The target was a DUF3006 domain-containing protein.

Target sequence: METYRVLRIEEQLYGCEELPEGQPVLCDVLLENAAGERRVLPYPDAELTALDINEGDTIALTDHKLSKVK

Starting nanobody, numbered sequentially along the chain: EVQLVESGGGVVQPGGSLRLSCAASGFIFEYYSMYWYRQAAGIERELIASISIIGVTYYVDSVKGRFTISRDNSENTMYLQMNSLRAEDTGLYYCARPAGSGRRRGAADFYWGQGTLVTVSS

In silico complex, binder last:
């Protein structure tokens, strides 16, 4: 298990008018670990909302799933 | 304050090329996706290309294969290489950055540059 701070959450295709019907809205989640290493994780917006994950939060990533630590 | 300054517009013949630049300041450039829009006379601004935080690109069908968006995070600059230009590409070209969180709670909202004019005429 590795922990990260959430630096930015952006909806993919934010300015696009042609979104595919029936597909989930994905976000790019910019993460930074304690060593300062950054990665971007695509993640469904609905799941981020359900987990109450926001910019500034600390999260854990296990088996491609996010969970809020504090 | 967020500032976006476009440059590189001009007059070219059909089939010609131009390279647009968008110089950004007032924010951490590498944290944001960036967008090119254009506006022809009498119509609304339209998205033409975007580039994500990690460099993943998107193009509308009308410019695919002709336009290339890129970014240089060390220079805080986004580019649009426009090749095989057509008369219908004429318009005012704007760079844009998502305003606020970048998560849509309604219509998409942006900070805008002033625009750079591209004229394609024979």
């Amino acid at each position: 298990m590795e922990t990260y701070r959430v630096l930015r959450i952006e909806e993919q295709l934010y300015g696009c008018e042609e979104l595919p019907e029936g597909q989930p809205v994905l976000c790019d989640v910019l993460l930074e670990n304690a060593a300062g290493e950054r990665r971007v994780l695509p993640y469904p917006d609905a799941e981020l909302t359900a987990l109450d994950i926001n910019e500034g939060d600390t999260i854990a990533l296990t088996d491609h799933k996010l969970s809020k630590v504090k | 304050e967020v500032q976006l300054v476009e440059s590189g517009g001009g007059v070219v013949q059909p089939g010609g090329s131009l390279r647009l630049s968008c110089a950004a300041s007032g924010f951490i450039f590498e944290y944001y996706s960036m967008y090119w829009y254009r506006q022809a006379a009498g119509i609304e601004r339209e998205l033409i290309a975007s580039i994500s935080i990690i460099g993943v690109t998107y193009y509308v069908d009308s410019v695919k294969g002709r336009f290339t968006i890129s970014r240089d995070n060390s220079e805080n600059t986004m580019y649009l290489q426009m090749n095989s230009l057509r008369a219908e590409d004429t318009g005012l070209y704007y760079c844009a950055r998502p305003a606020g969180s970048g998560r849509r709670r309604g219509a998409a909202d942006f900070y805008w540059g002033q625009g750079t004019l591209v004229t394609v005429s024979s």

Every structure and outcome described here is a computed prediction, and none was measured in a laboratory.

## Step 1: Positions 98 and 105

Pro98→Asn and Arg105→Gly, both in CDR3, improved predicted binding over the starting design. Asn98 lay against target Tyr14, as proline had, and its amide added a hydrogen bond to target Glu10. Position 105 had no lasting contact before or after. Binder Ser52 also gained contact with target Gln12 and a hydrogen bond to Asp28, although some contacts elsewhere were lost. The new polar bonds may have helped, but neither edit was tested alone. Both were carried forward in the incumbent, the best design so far.

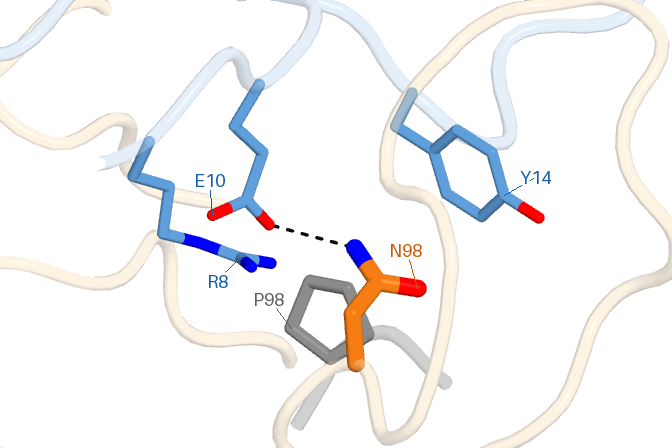
Pro98→Asn, with the old side chain in gray, the new one in orange, and target Arg8, Glu10 and Tyr14 in blue. Throughout, dashed lines are the polar contacts of just the one model drawn; some don't hold up in repeat predictions, and the text doesn't count them.

## Step 2: Positions 31 and 103

Tyr31→Pro with Arg103→Tyr gave a far poorer predicted binder. In the incumbent, Tyr31 of CDR1 rested against target Leu30 and Arg38, while Arg103 of CDR3 formed a salt bridge with target Asp45 and a hydrogen bond to Thr49. The variant could not be placed reliably on the target. Losing the aromatic surface at 31, the positive charge at 103, or both could account for this.

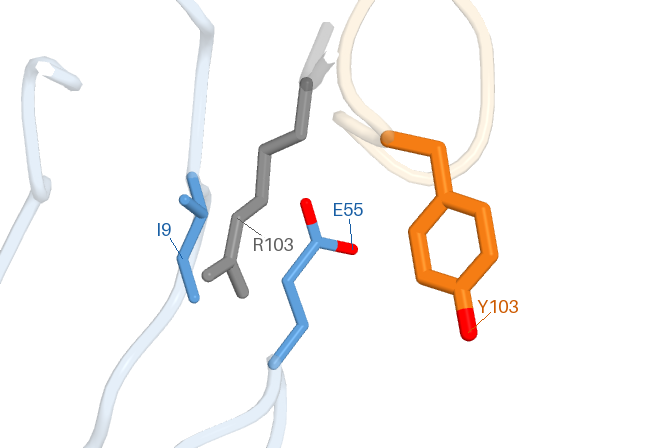
Arg103→Tyr near target Ile9 and Glu55, with the old binder superimposed on the new pose.

## Step 3: Positions 35 and 102

With Tyr35→Trp and Gly102→Trp, predicted binding was greatly reduced. Tyr35 in CDR1 had hydrogen-bonded to target Glu10 and leaned on Tyr14, whereas tryptophan met target Leu13 instead. In CDR3, Trp102 preserved glycine's backbone pairing with target Glu11. Binder Ser52 lost its contacts, so the larger rings may have disturbed the fit beyond their own positions.

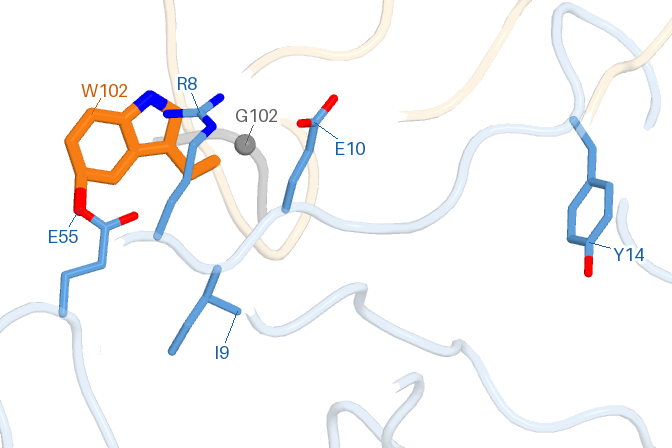
Gly102→Trp with target Arg8, Ile9, Glu10, Tyr14 and Glu55.

## Step 4: Positions 52 and 98

Ser52→Asn in CDR2 and Asn98→Leu in CDR3 sharply reduced predicted binding. Asn52 still hydrogen-bonded to target Asp28 but left Gln12. Leu98 stayed against target Tyr14 without a polar group to offer Glu10. The backbones of binder Ile53 and Ile54 also lost their hydrogen bonds to target Asp28, which suggests that CDR2 was less well seated.

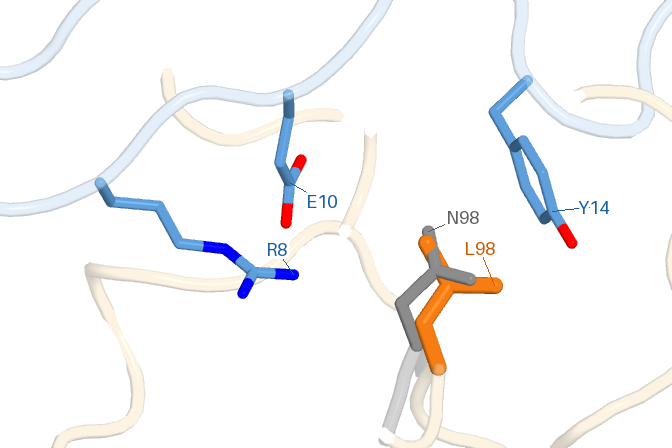
Asn98→Leu beside target Arg8, Glu10 and Tyr14.

## Step 5: Positions 35 and 102

Tyr35→Asn and Gly102→Ala produced a much poorer predicted binder, with no dependable model of the complex. Asparagine is probably too short to replace a tyrosine that reached both target Glu10 and Tyr14. Alanine could in principle have kept the backbone bond to target Glu11, making position 35 the likelier cause, though the edits were not separated.

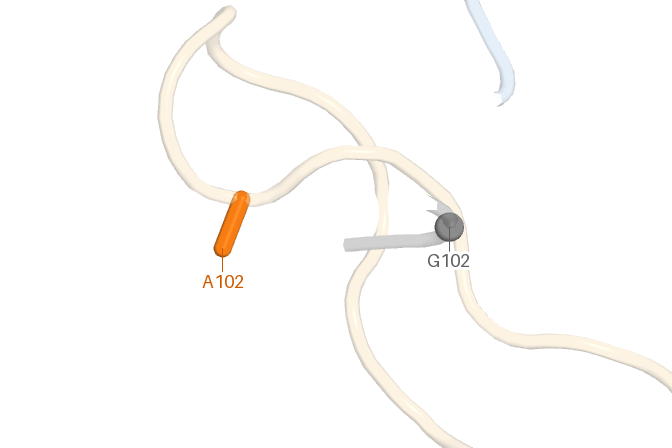
Gly102→Ala, with the old binder overlaid on the new pose and no target residue near enough to draw.

## Step 6: Positions 32, 52 and 58

After Tyr32→Glu, Ser52→His and Tyr58→Leu, predicted binding fell far below the incumbent's. Tyr32 of CDR1 had lain along target Arg8. In CDR2, Ser52 had engaged target Gln12 and Asp28, and Tyr58 had covered target Leu13 and Cys16. The new arrangement was too uncertain to interpret, but removing aromatic rings while enlarging a small polar residue may have spoiled the fit.

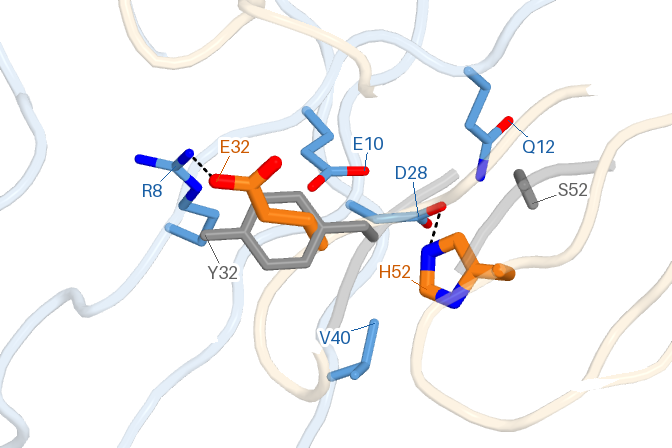
Ser52→His and Tyr32→Glu among target Arg8, Glu10, Gln12, Asp28 and Val40.

## Step 7: Positions 31 and 104

Tyr31→Lys and Arg104→Glu strongly reduced predicted binding and left the binder's placement uncertain. Tyr31 had hydrogen-bonded to target Arg38, and Arg104 of CDR3 had formed a salt bridge with target Glu11. In that arrangement each replacement would face a charge of its own sign, so repulsion is a plausible explanation.

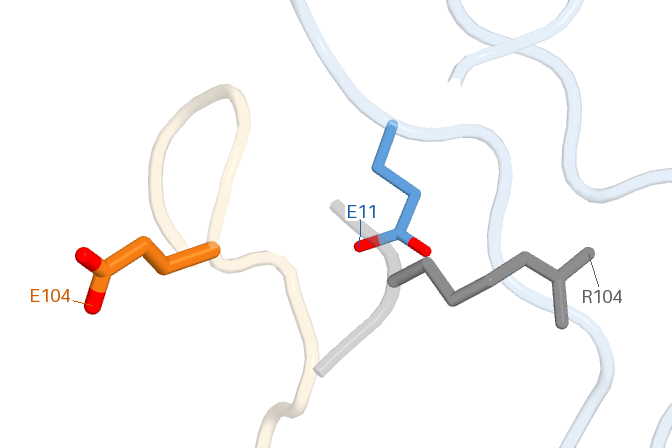
Arg104→Glu and target Glu11, with the old binder aligned to the new pose.

## Step 8: Positions 33, 101 and 102

The combination of Ser33→His, Ser101→Ile and Gly102→Phe was a far poorer predicted binder. Ser33 in CDR1 and Gly102 in CDR3 had made backbone hydrogen bonds to target Glu10 and Glu11 respectively, while Ser101 only grazed target Tyr14. Each edit enlarged a small residue, and their combined bulk may have hindered the close approach of the chains. No reliable complex emerged to check this.

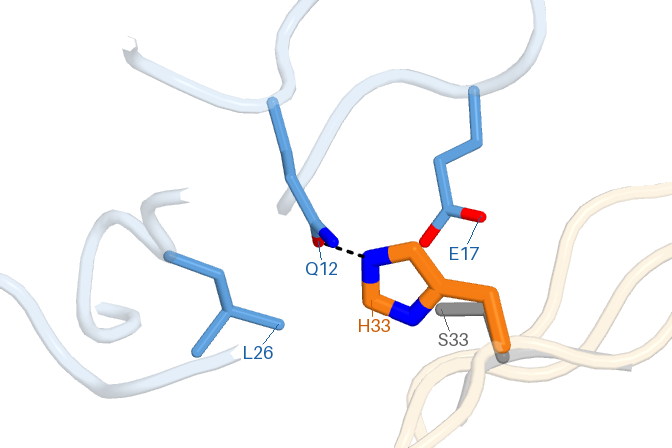
Ser33→His near target Gln12, Glu17 and Leu26, with the old binder superimposed on the new pose.

## Step 9: Positions 35, 53 and 101

Tyr35→Lys, Ile53→Asn and Ser101→Val reduced predicted binding by a wide margin, and the new contacts could not be trusted. Lysine removed the ring that had met target Tyr14. In CDR2, asparagine replaced a hydrophobic side chain that had rested on target Asp28 and Val40. Either change seems more consequential than the one at Ser101, which had hardly reached the target.

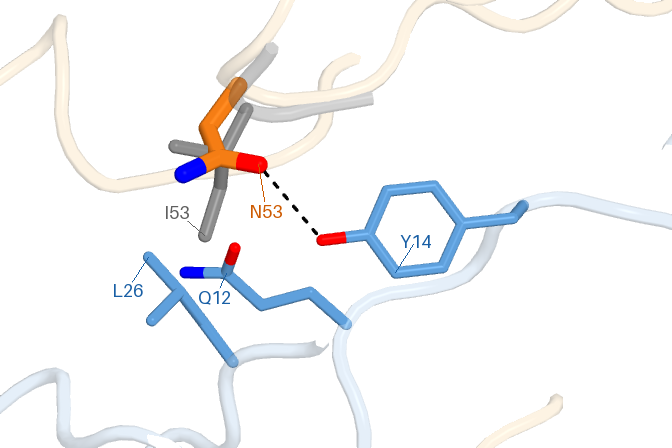
Ile53→Asn near target Gln12, Tyr14 and Leu26, with the old binder overlaid on the new pose.

## Step 10: Positions 57, 58 and 102

Thr57→Val, Tyr58→Ile and Gly102→Val left predicted binding essentially unchanged. Position 57 in CDR2 had no persistent contact in either form, and Ile58 kept target Leu13 but lost Cys16. Val102 retained the backbone pairing with target Glu11, extended it to Ile9 and touched Tyr14, so glycine was not required there. Gains and losses may have cancelled, and the incumbent stayed.

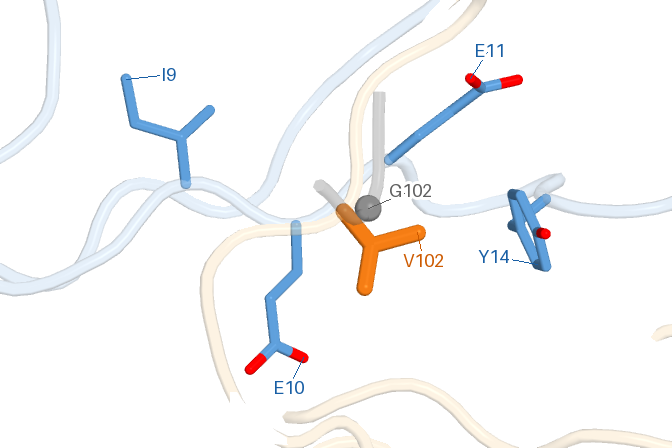
Gly102→Val alongside target Ile9, Glu10, Glu11 and Tyr14.

## Step 11: Positions 31, 33 and 98

Tyr31→Trp, Ser33→Ala and Asn98→Arg made a better predicted binder. Trp31 gave up tyrosine's hydrogen bond to target Arg38 but spread across Leu7 as well as Leu30 and Arg38. Ala33 held target Glu10 as serine had, including the backbone bond. Arg98 remained against target Tyr14 without asparagine's hydrogen bond to Glu10, showing that this bond was dispensable. The broader ring may suit the leucine patch, and arginine the acidic surroundings, but their shares are unknown. All three edits entered the incumbent.

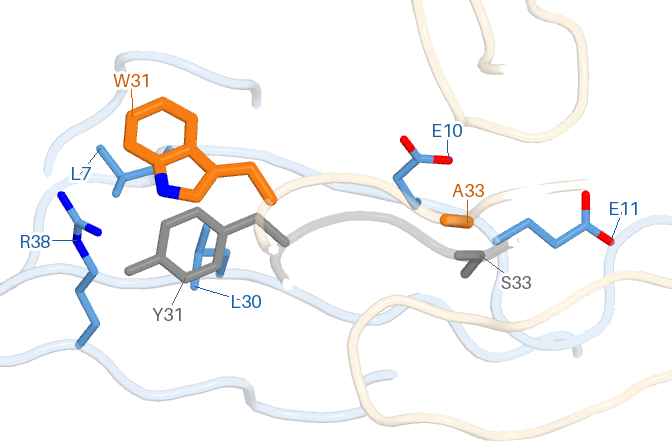
Tyr31→Trp and Ser33→Ala with target Leu7, Glu10, Glu11, Leu30 and Arg38.

## Step 12: Positions 32, 58 and 104

With Tyr32→His, Tyr58→Ala and Arg104→Ala, predicted binding was about the same. His32 took over tyrosine's contact with target Arg8. Ala58 lost a hydrogen bond to the backbone of target Gly15 but touched Leu13 and Cys16. Ala104 traded the salt bridge with target Glu11 for contact and a backbone hydrogen bond with Asp45, suggesting that position 104 did not need a positive charge. The edits were not kept.

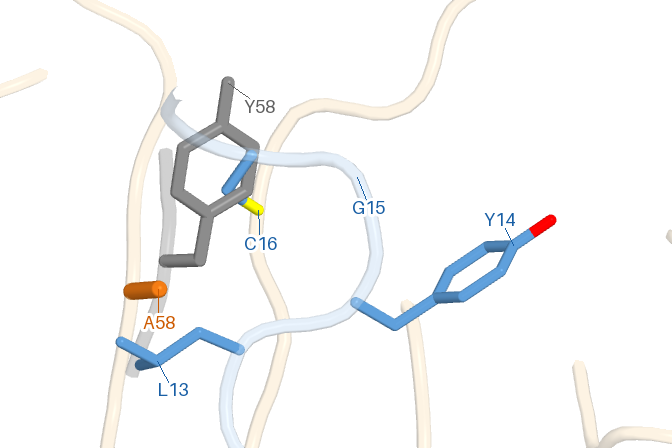
Tyr58→Ala beside target Leu13, Tyr14, Gly15 and Cys16.

## Step 13: Positions 54 and 104

Ile54→Ser and Arg104→Val improved predicted binding. In CDR2, Ser54 kept isoleucine's contact with target Val40 and its backbone bond to Asp28, and the hydroxyl added a hydrogen bond to that same aspartate. Val104 lost the salt bridge but still lay against target Glu11 and Val25, and now against Asp45 too. A better-satisfied carboxylate, compact packing at 104, or both may explain the gain. This design became the incumbent.

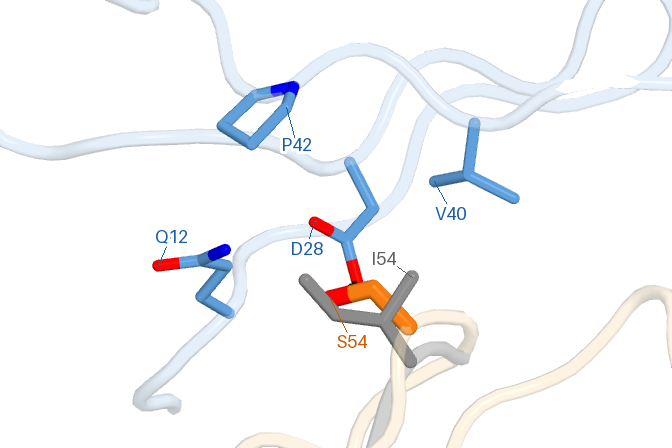
Ile54→Ser with target Gln12, Asp28, Val40 and Pro42.

## Step 14: Positions 54, 56 and 104

Ser54→Thr, Val56→Lys and Val104→Pro yielded a poorer predicted binder. Thr54 still touched target Val40 but no longer hydrogen-bonded to Asp28, and binder Ser52 lost its bond to that aspartate as well. Lys56 in CDR2 kept the contact with target Gln12, and Pro104 added target Cys27 to valine's contacts. The broken network around Asp28 is therefore the most apparent explanation.

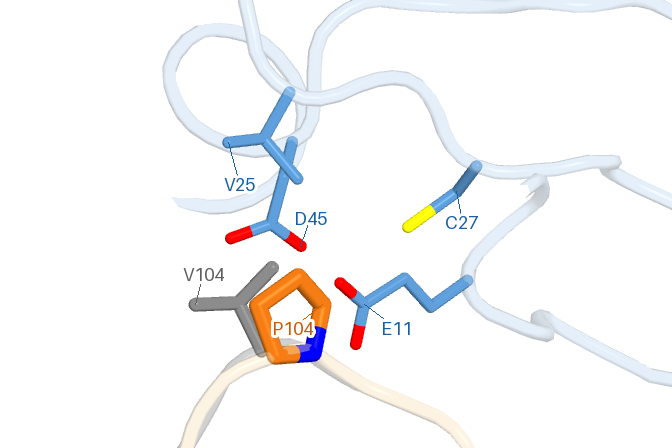
Val104→Pro among target Glu11, Val25, Cys27 and Asp45.

## Step 15: Positions 58 and 110

Following Tyr58→Arg and Phe110→Ile, predicted binding was reduced. Arg58 touched target Leu13 and Cys16, where tyrosine had covered Gly15 and Cys16. Phe110 of CDR3 had sat against target Tyr14, which isoleucine only brushed. Since position 58 had changed in earlier variants without net cost, the lost aromatic contact is the stronger suspect.

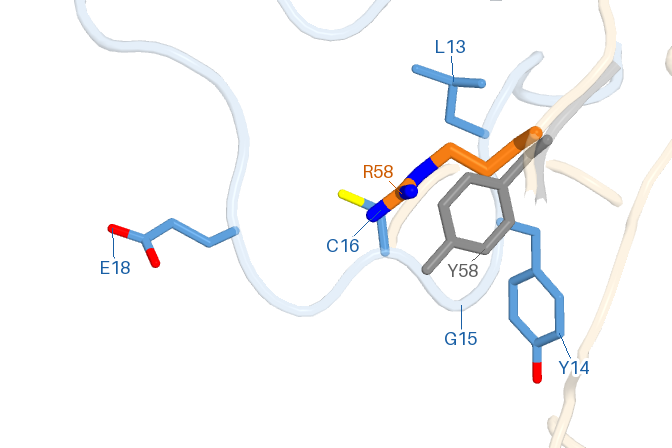
Tyr58→Arg near target Leu13, Tyr14, Gly15, Cys16 and Glu18.

## Step 16: Positions 54, 103 and 104

Ser54→Asn, Arg103→Gln and Val104→Trp gave a much poorer predicted binder whose position on the target was unresolved. Arg103 had lain against target Ile9 and Leu48, paired with Asp45, and hydrogen-bonded to Thr49 and the target's backbone at Asp45 and Ile53. Shorter, neutral glutamine is unlikely to reproduce all this. The larger residues at 54 and 104 may also have fitted poorly against target Asp28 and Val25.

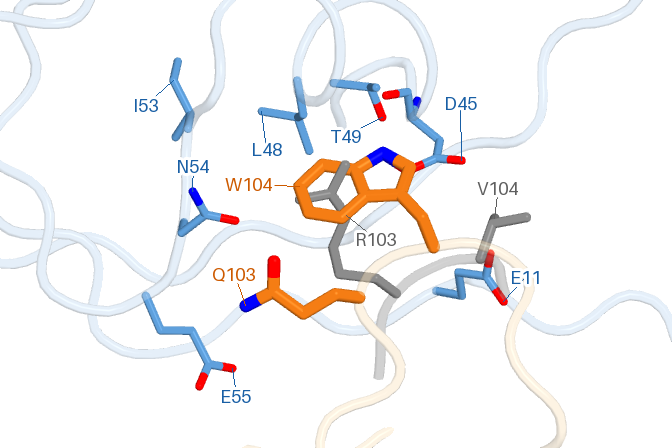
Arg103→Gln and Val104→Trp with target Glu11, Asp45, Leu48, Thr49, Ile53, Asn54 and Glu55.

## Step 17: Positions 33 and 58

Ala33→His and Tyr58→Leu reduced predicted binding. His33 kept alanine's contacts with target Glu10 and gained a hydrogen bond to Asp28. However, binder Ser52 lost target Asp28 and Gln12, and binder Trp31 lost target Arg38. Leu58 reached target Leu13 in place of Gly15 and Cys16. Histidine may have displaced Ser52, a reminder to weigh a new bond against what its neighbors give up.

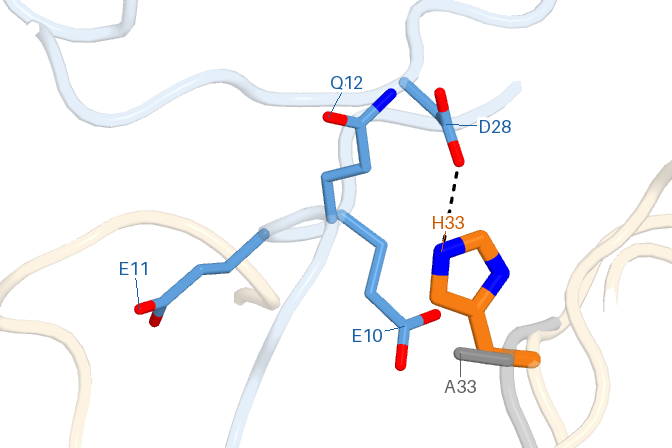
Ala33→His beside target Glu10, Glu11, Gln12 and Asp28.

## The resulting design and what the predictions favor

The incumbent from step 13 was the best overall, and a far better predicted binder than the start. It carried Tyr31→Trp, Ser33→Ala, Ile54→Ser, Pro98→Arg (by way of asparagine), Arg104→Val and Arg105→Gly.

Final sequence: EVQLVESGGGVVQPGGSLRLSCAASGFIFEWYAMYWYRQAAGIERELIASISISGVTYYVDSVKGRFTISRDNSENTMYLQMNSLRAEDTGLYYCARRAGSGRVGGAADFYWGQGTLVTVSS

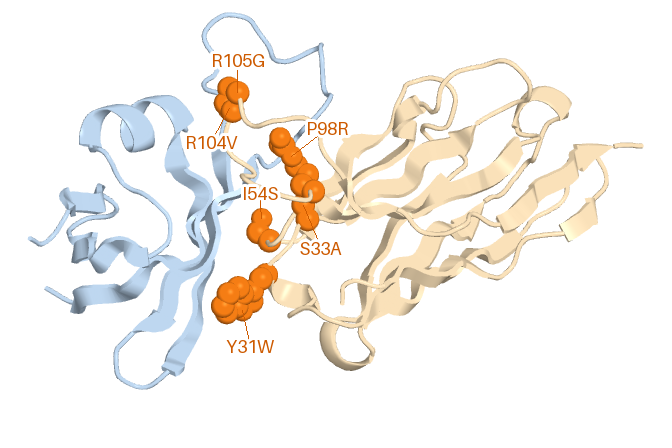
The final complex, with the target in pale blue, the binder in pale orange, and side chains that differ from the start as orange spheres.

Because edits always came in groups, the preferences at single positions are inferences. In CDR1, the predictions favor a broad aromatic residue at 31 over target Leu7, Leu30 and Arg38, and a ring at 32 beside target Arg8. They also favor a small residue at 33 against target Glu10, and tyrosine at 35 reaching target Glu10 and Tyr14.

In CDR2, they favor serines at 52 and 54 as hydrogen-bond donors to target Asp28, with hydrophobic Ile53 between them against target Val40. In CDR3, Arg103 appears to be the anchor at target Asp45 and Thr49, while Arg98 and Phe110 contact target Tyr14 and Arg98 also pairs with target Glu11. Glycine or valine at 102 supports backbone pairing with that glutamate, and a compact, uncharged residue such as valine suits 104.

The predictions disfavor designs that replace Arg103 or Tyr35, remove the rings at 31 or 110, set like charges against target Arg38 or Glu11, or crowd the serines around target Asp28.